# Mutating a nanobody against a Penicillium DUF124 protein

The target is a DUF124 domain-containing protein from Penicillium, possibly a single domain of it. Its binding site spans several strands and neighbouring loops, a largely polar surface rich in acidic residues.

Target sequence: MPQGTGTLTSDKGRVLGQFEVEGAQYIFVGNLTGFGQSFSIPNADVTYDAADQLHKESEGFEELPMEKDQIELRLKNGVAITGGFDMPFSDSEVKKGTIVGGGGKWLKL

Starting nanobody (VHH): QVQLVESGGGLVQAEGSLRLSCLVSGDTISNRVMGWYRQAPGKQREFVARIGSNGYTNYADSVRGRFTISKDNSKKTLYLQMGSLQPEDTAVYYCRLLSADYYWGQGTQVTVSS

The predicted pose of the binder on its target:
Amino acid sequence: MPQGTGTLTSDKGRVLGQFEVEGAQYIFVGNLTGFGQSFSIPNADVTYDAADQLHKESEGFEELPMEKDQIELRLKNGVAITGGFDMPFSDSEVKKGTIVGGGGKWLKL
Amino acid sequence: QVQLVESGGGLVQAEGSLRLSCLVSGDTISNRVMGWYRQAPGKQREFVARIGSNGYTNYADSVRGRFTISKDNSKKTLYLQMGSLQPEDTAVYYCRLLSADYYWGQGTQVTVSS
Repeated sequence: MPQGTGTLTSDKGRVLGQFEVEGAQYIFVGNLTGFGQSFSIPNADVTYDAADQLHKESEGFEELPMEKDQIELRLKNGVAITGGFDMPFSDSEVKKGTIVGGGGKWLKL
Repeated sequence: QVQLVESGGGLVQAEGSLRLSCLVSGDTISNRVMGWYRQAPGKQREFVARIGSNGYTNYADSVRGRFTISKDNSKKTLYLQMGSLQPEDTAVYYCRLLSADYYWGQGTQVTVSS
């Protein structure tokens, strides 16, 4: 099944993820633009069609209006990282926040 | 090829209950991330609940404690048990299967009268 599990964090838009995918460890490293608030997703999923989509070349993020409770962060090659925040945002924190750019890449350990 | 069909909506009095169903065809739902969203007239679609690939669930604050998301992998069906319904829960409810493609159902109307 094309699913992996792990964690995702953003420190002021600097994104770091660690996932187990098909028995191997993968690191996601990237950046977000348009939403600079920090967050943590302790139970994240990565969804993909084939594991070779989790590659070392940078992939851009699709545009994402932010939500208070969870994220569905999509890369332009179809990979999705999803999960609920450990601490939901307030209405004011997400009111004008939209991820409009950035991207990331994968490192298989 | 993947299709999502919501059902179970309707008119209910405040404090009542409904169970929404979402039948998935064209794929399995084991180890899939799925969820429910809703949209009231004139408002943006908002998150209600999700269930992750390992069964971990998340809820919007507005429904936590009142709604329960679950799924039955053998029936390929996602559920939303809604209790203690209030008029502000009135919306079209959408099922979502998170995959490489965007898949949404057509929605089912829930109307809560006072």

All structures here are modelled, and every binding effect is a prediction drawn from them rather than a measurement. Numbering is sequential along each chain and follows no antibody scheme.

Initially, the binder's CDR1 meets target Gln3 and Asp45, while CDR2 reaches across target Asn43, Asp45 and Thr82 to Gly84. CDR3 centres on target Glu72 and Arg74, and the framework rests against target Asp69 and Gln70. Each mutant alters the baseline, the best binder so far, and replaces it only by ranking higher.

## 1. R32L+G52N

Binder Arg32 in CDR1 grazes target Pro2 and Gln3, while Gly52 in CDR2 brushes target Asp45. R32L+G52N is predicted to weaken binding greatly. No reliable complex emerges, possibly because position 52 has little room for a side chain.

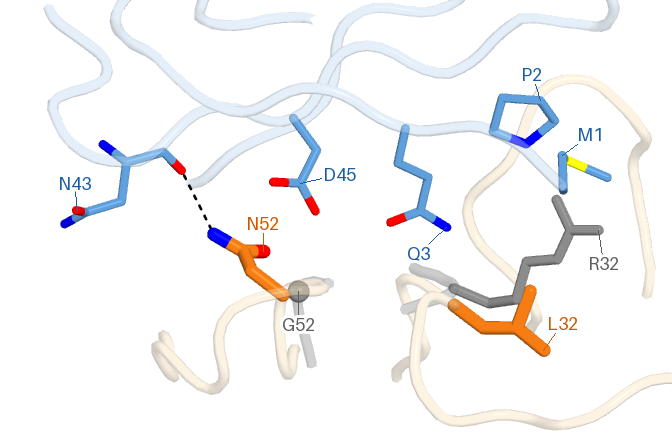
G52N and R32L near target Pro2, Gln3 and Asp45, with old side chains gray, new ones orange and target residues blue. Here and below, any dashes link polar atoms that lie close in one sampled model; the text goes by what most predictions agree on, which may be fewer bonds.

## 2. R50Y+L98F

Binder Arg50 (CDR2) hydrogen-bonds to target Thr82, against which binder Leu98 (CDR3) also rests. According to the prediction, R50Y+L98F makes the binder much worse at holding the target. Its placement becomes uncertain; two rigid rings may crowd this patch.

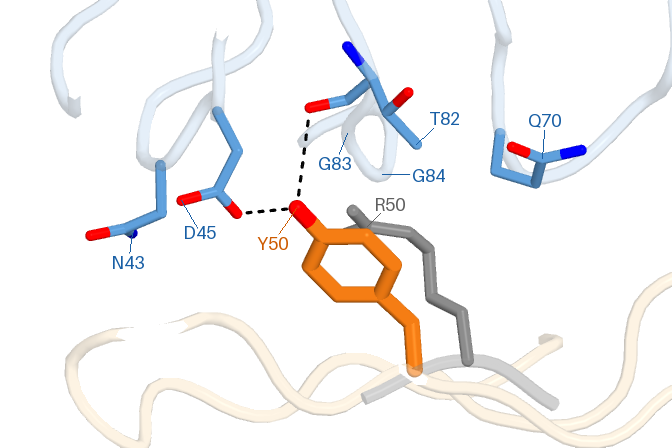
R50Y near target Gln70, Thr82 and Gly83.

## 3. S53R+D101E+Y102F

Binder Ser53 (CDR2) hydrogen-bonds to target Asp45. In CDR3, Asp101 skims target Arg74, while Tyr102 lies against it and bonds to target Glu62. Compared with the baseline, S53R+D101E+Y102F is predicted to reduce affinity sharply. No dependable pose results, perhaps because two bonding hydroxyls disappear and arginine is too bulky.

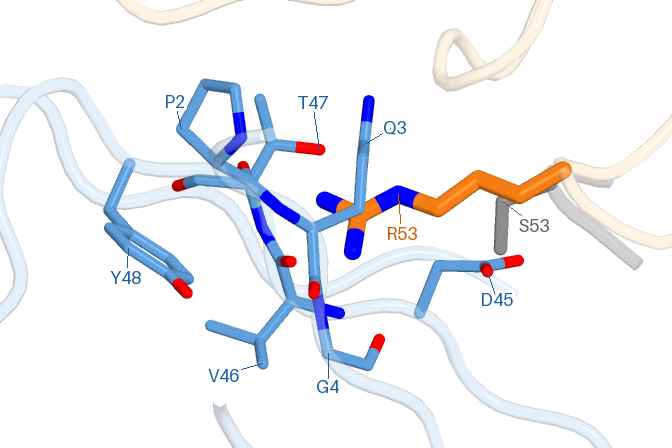
S53R overlaid on the earlier pose, near target Gln3, Asp45 and Thr47.

## 4. N58F+A100R+Y102S

Binder Asn58 (CDR2) contacts target Gly84, while binder Ala100 and Tyr102 hold target Arg74 by a backbone hydrogen bond and by packing, respectively. With N58F+A100R+Y102S, the binder likely ranks far below the baseline. It cannot be placed reliably; the new arginine might repel target Arg74.

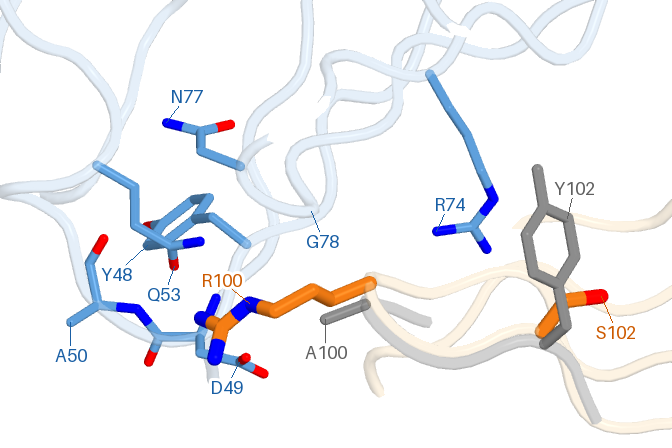
A100R and Y102S overlaid on the earlier pose, near target Asp49, Arg74 and Gly78.

## 5. R32W+L98V+D101Q

Binder Arg32 and Asp101 make only glancing contacts, whereas Leu98 leans on target Thr82. The complex bearing R32W+L98V+D101Q is likely tighter than the baseline's, and all three mutations are carried forward.

Binder Val98 now meets both target Glu72 and Thr82, Gln101 grazes target Asp49 and Arg74, and Trp32 has no consistent partner. Binder Tyr37 loses its bond to target Glu72. Compact valine may fit better, and neutral glutamine may ease repulsion from target Asp49, but neither effect is isolated.

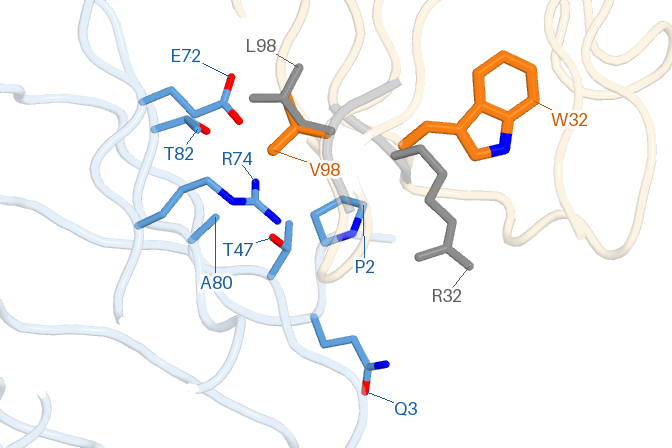
L98V and R32W with target Gln3, Glu72 and Thr82.

## 6. Y59M+Y102H

Binder Tyr59 (CDR2) brushes target Asp69, and binder Tyr102 hydrogen-bonds to target Glu62 and Arg74. In the prediction, Y59M+Y102H looks like an improvement, and it becomes the baseline.

Binder Met59 stays peripheral. Binder His102 gives up target Glu62 but keeps its bond and packing with target Arg74, while binder Leu97 gains contact with target Met1. The smaller ring may let CDR3 settle differently.

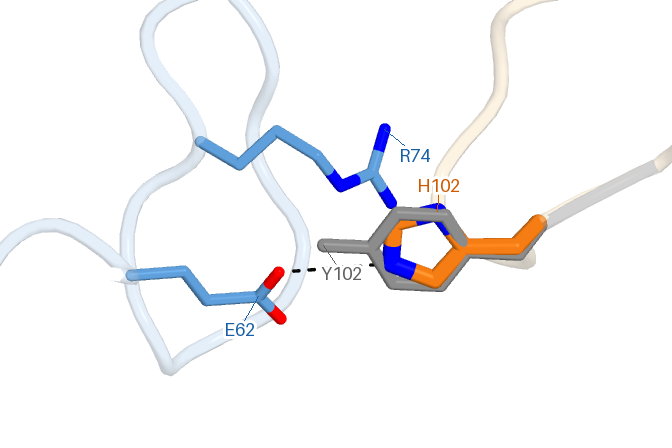
Y102H beside target Glu62 and Arg74.

## 7. I29L+S53T+V98T

Binder Ile29 (CDR1) skims target Met1, Ser53 bonds to target Asp45, and Val98 spans target Glu72 and Thr82. I29L+S53T+V98T weakens predicted binding. Binder Thr53 keeps its bonds, but Thr98 loses target Thr82, and binder Leu29 and Leu97 both release target Met1. The lost packing plausibly accounts for the decline.

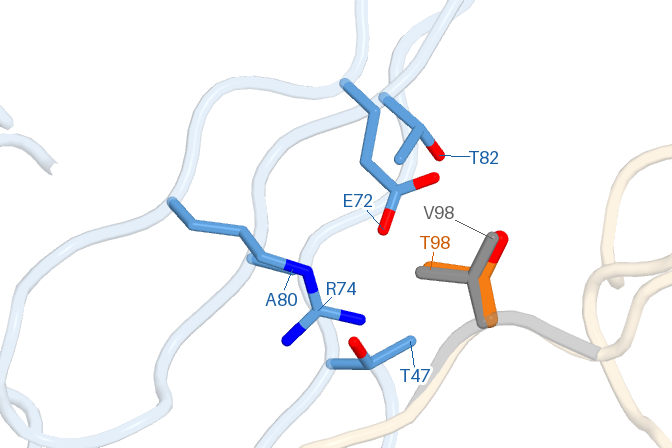
V98T beside target Glu72 and Thr82.

## 8. W32F+R96K

Binder Trp32 lightly touches target Gln3, and Arg96 in CDR3 forms a salt bridge with target Glu72. According to the prediction, W32F+R96K leaves the binder worse at holding the target. Yet binder Lys96 keeps the bridge and Phe32 gains contact with target Met1, so the contacts do not explain the result.

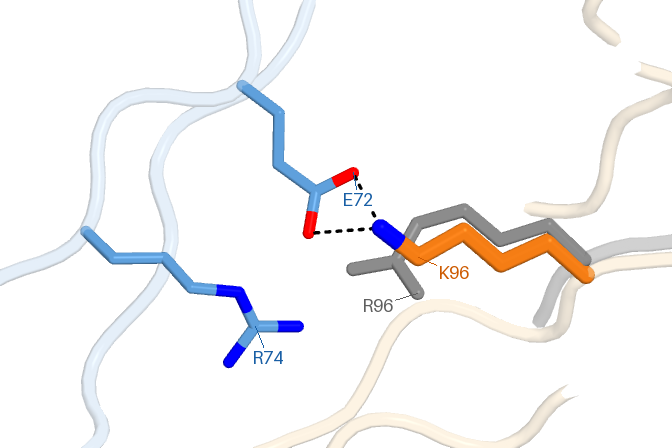
R96K beside target Glu72 and Arg74.

## 9. V98L+Q101G+H102Y

Binder Val98 sits against target Glu72 and Thr82, while binder Gln101 grazes target Arg74 and His102 bonds to it. Relative to the baseline, V98L+Q101G+H102Y is predicted to reduce affinity greatly.

Binder Leu98 misses target Thr82, and neither binder Tyr102 nor the Ser99 backbone now bonds to target Arg74. Larger side chains combined with a flexible glycine may unsettle CDR3.

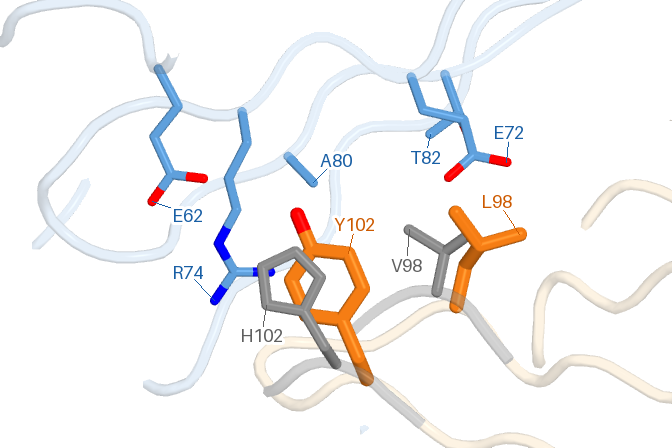
V98L and H102Y with target Glu72, Arg74 and Thr82.

## 10. N31E+Y56F+S99T

Binder Asn31 and Ser99 make backbone hydrogen bonds to target Gln3 and Arg74, respectively, and Tyr56 in CDR2 covers target Asn43. With N31E+Y56F+S99T, the binder likely ranks far below the baseline. No credible pose reveals why, although extra negative charge may suit this acidic site poorly.

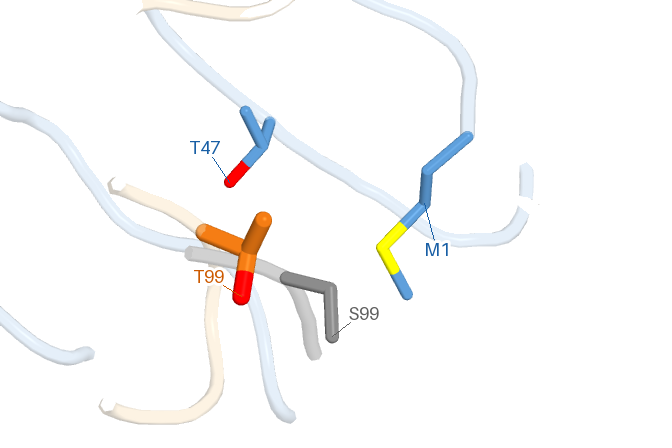
S99T near target Met1 and Thr47.

## 11. V33I+R96Q

Binder Val33 (CDR1) rests on target Asp45, and binder Arg96 pairs with target Glu72. The complex bearing V33I+R96Q is likely much looser than the baseline's.

Binder Gln96 offers only a hydrogen bond in place of the salt bridge. Binder Ile33 also reaches target Gln3, while binder Arg50 loses a salt bridge to target Asp45 and its bond to target Thr82. Lost charge pairing and crowding may both contribute.

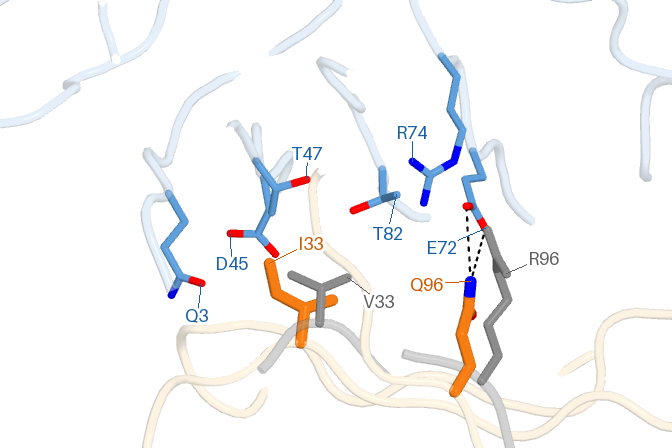
V33I and R96Q with target Gln3, Asp45 and Glu72.

## 12. I29L+Y56S+M59Y

Binder Ile29 and Met59 brush target Met1 and Asp69, respectively, while Tyr56 lies against target Asn43. As modelled, I29L+Y56S+M59Y looks like a step backward. The small binder Ser56 scarcely reaches target Asn43, and binder Leu97 again leaves target Met1, suggesting a cost in packing.

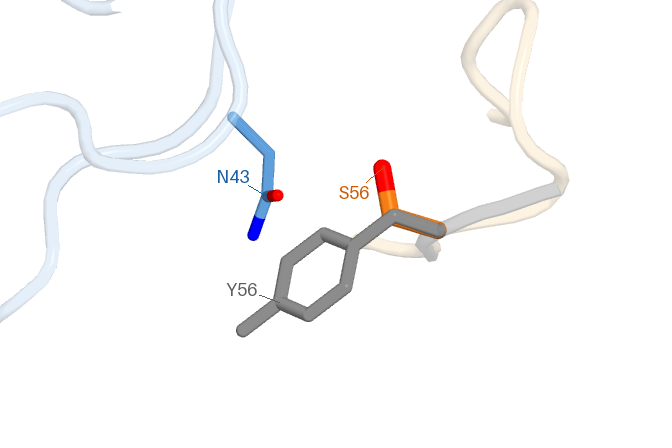
Y56S beside target Asn43.

## 13. A100Y+H102F

Binder Ala100 nestles against target Gly78, and both its backbone and binder His102 hydrogen-bond to target Arg74. A100Y+H102F is expected to weaken binding severely. No trustworthy complex appears. Tyrosine may be too large at position 100, and phenylalanine cannot supply histidine's hydrogen bond.

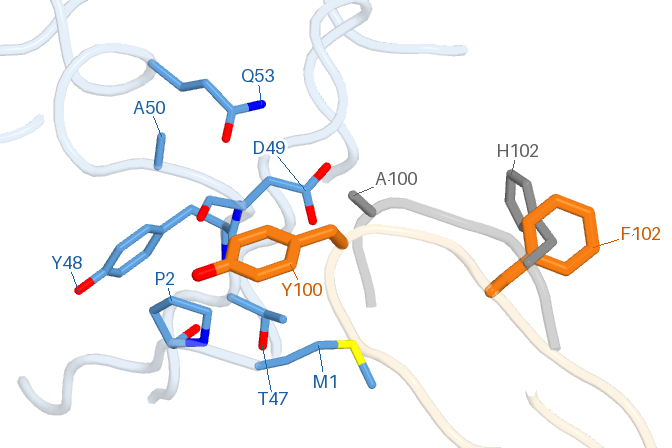
A100Y and H102F overlaid on the earlier pose, with target Thr47, Tyr48 and Asp49.

## 14. V33I+N58Y

Binder Val33 contacts target Asp45, and binder Asn58 contacts target Gly84. According to the prediction, V33I+N58Y makes the binder far worse at holding the target.

Binder Tyr58 adds a bond to the backbone of target Asn43, but binder Arg50 again loses its links to target Asp45 and Thr82. The parallel with mutant 11 suggests that isoleucine's extra carbon displaces this arginine.

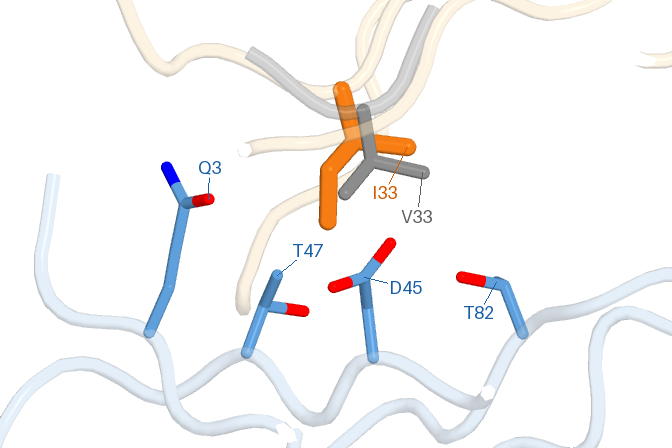
V33I near target Asp45 and Thr82.

## 15. V33I+G52F

Binder Val33 and, more faintly, Gly52 both touch target Asp45. Compared with the baseline, V33I+G52F is predicted to reduce affinity steeply. The binding geometry is unresolved, consistent with too much bulk in a confined space.

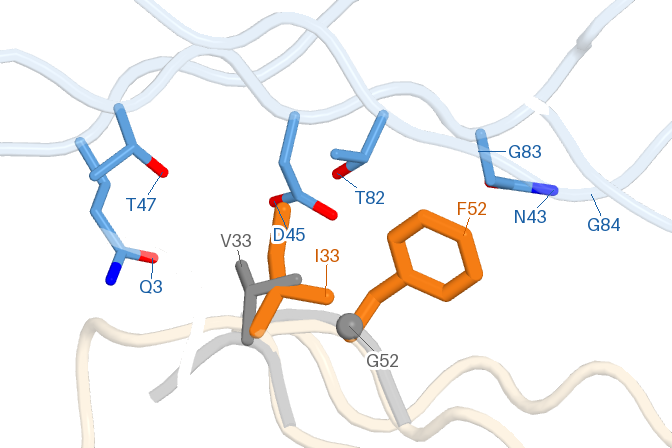
V33I and G52F overlaid on the earlier pose, near target Asn43, Asp45 and Thr82.

## 16. N31S+G52S+Y56W

Binder Asn31 has a backbone bond to target Gln3, Gly52 skims target Asp45, and Tyr56 covers target Asn43. With N31S+G52S+Y56W, the binder likely ranks below the baseline. Binder Ser52 and Trp56 preserve their contacts, but Ser31 loses the bond and Leu97 leaves target Met1, perhaps loosening the hold on the target's N-terminus.

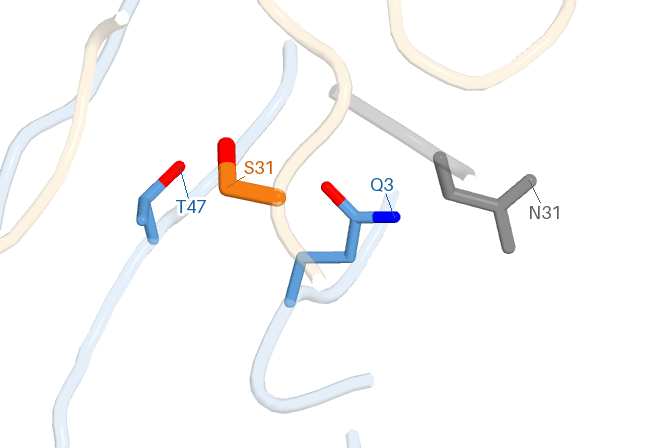
N31S near target Gln3 and Thr47, with the old binder overlaid on the new pose.

## 17. M59Y+A100S

Binder Met59 grazes target Asp69, while binder Ala100 touches target Gly78 and makes a backbone bond to target Arg74. The complex bearing M59Y+A100S is likely tighter, and this mutant becomes the baseline.

Binder Ser100 keeps both contacts and adds a hydrogen bond to target Asp49, although binder Asn31 loses its bond to target Gln3. Because the restored binder Tyr59 remains peripheral, serine's small hydroxyl seems the likelier cause, though it is not tested alone.

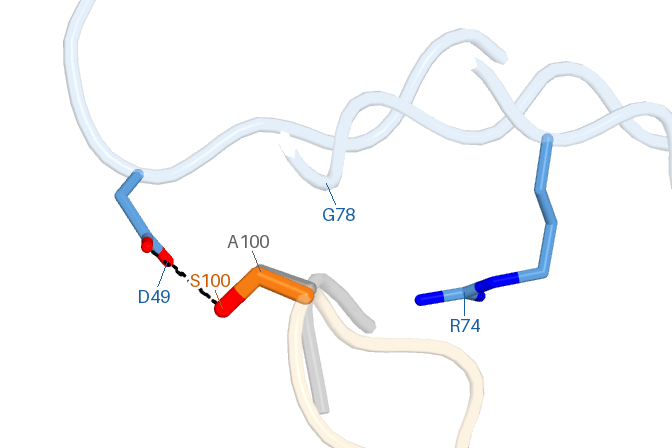
A100S beside target Asp49, Arg74 and Gly78.

## 18. R50M+S53N+S100T

Binder Arg50 now hydrogen-bonds to target Gln70 and the backbone of target Gly83, while binder Ser53 and Ser100 bond to target Asp45 and Asp49, respectively. In the prediction, R50M+S53N+S100T looks like a large step backward.

Binder Thr100 retains its bonds, but Met50 offers only packing, and Asn53 keeps just the backbone bond to target Asp45. The missing CDR2 hydrogen bonds probably matter most.

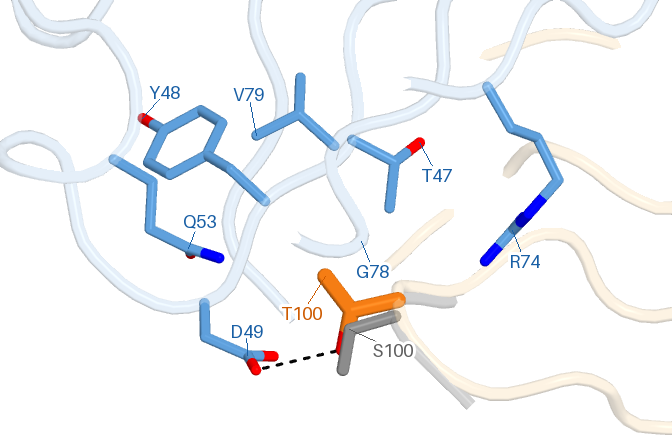
S100T near target Tyr48, Asp49, Arg74 and Gly78.

## The best design and what the target favors

Mutant 17 is the best design and is predicted to bind far better than the start, from which it differs by R32W+L98V+A100S+D101Q+Y102H.

Final sequence: QVQLVESGGGLVQAEGSLRLSCLVSGDTISNWVMGWYRQAPGKQREFVARIGSNGYTNYADSVRGRFTISKDNSKKTLYLQMGSLQPEDTAVYYCRLVSSQHYWGQGTQVTVSS

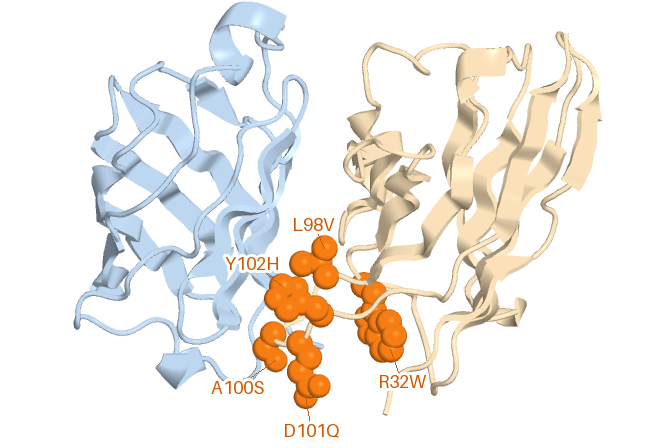
The final complex, with the target pale blue, the binder pale orange and side chains that differ from the start as orange spheres.

Since the mutations come in groups, preferences at single positions remain inferences. In the binder's CDR1 and CDR2, the predictions favor compact Val33, Gly52 and Ser53 around target Asp45, a hydrogen-bonding Arg50 near target Gln70 and Thr82, and aromatic Tyr56 over target Asn43. Framework Tyr37 and Phe47, never varied, engage target Gln70.

In CDR3, they favor Arg96 paired with target Glu72, small nonpolar Val98 against target Glu72 and Thr82, and a small hydroxyl at position 100 facing target Asp49. Neutral Gln101 and His102 are preferred beside target Arg74, in a loop that keeps its backbone bonds to that residue and holds binder Leu97 against target Met1.

The predictions disfavor added bulk at binder positions 33 and 52, large residues at 53, 98 and 100, and replacing either Arg50 or Arg96.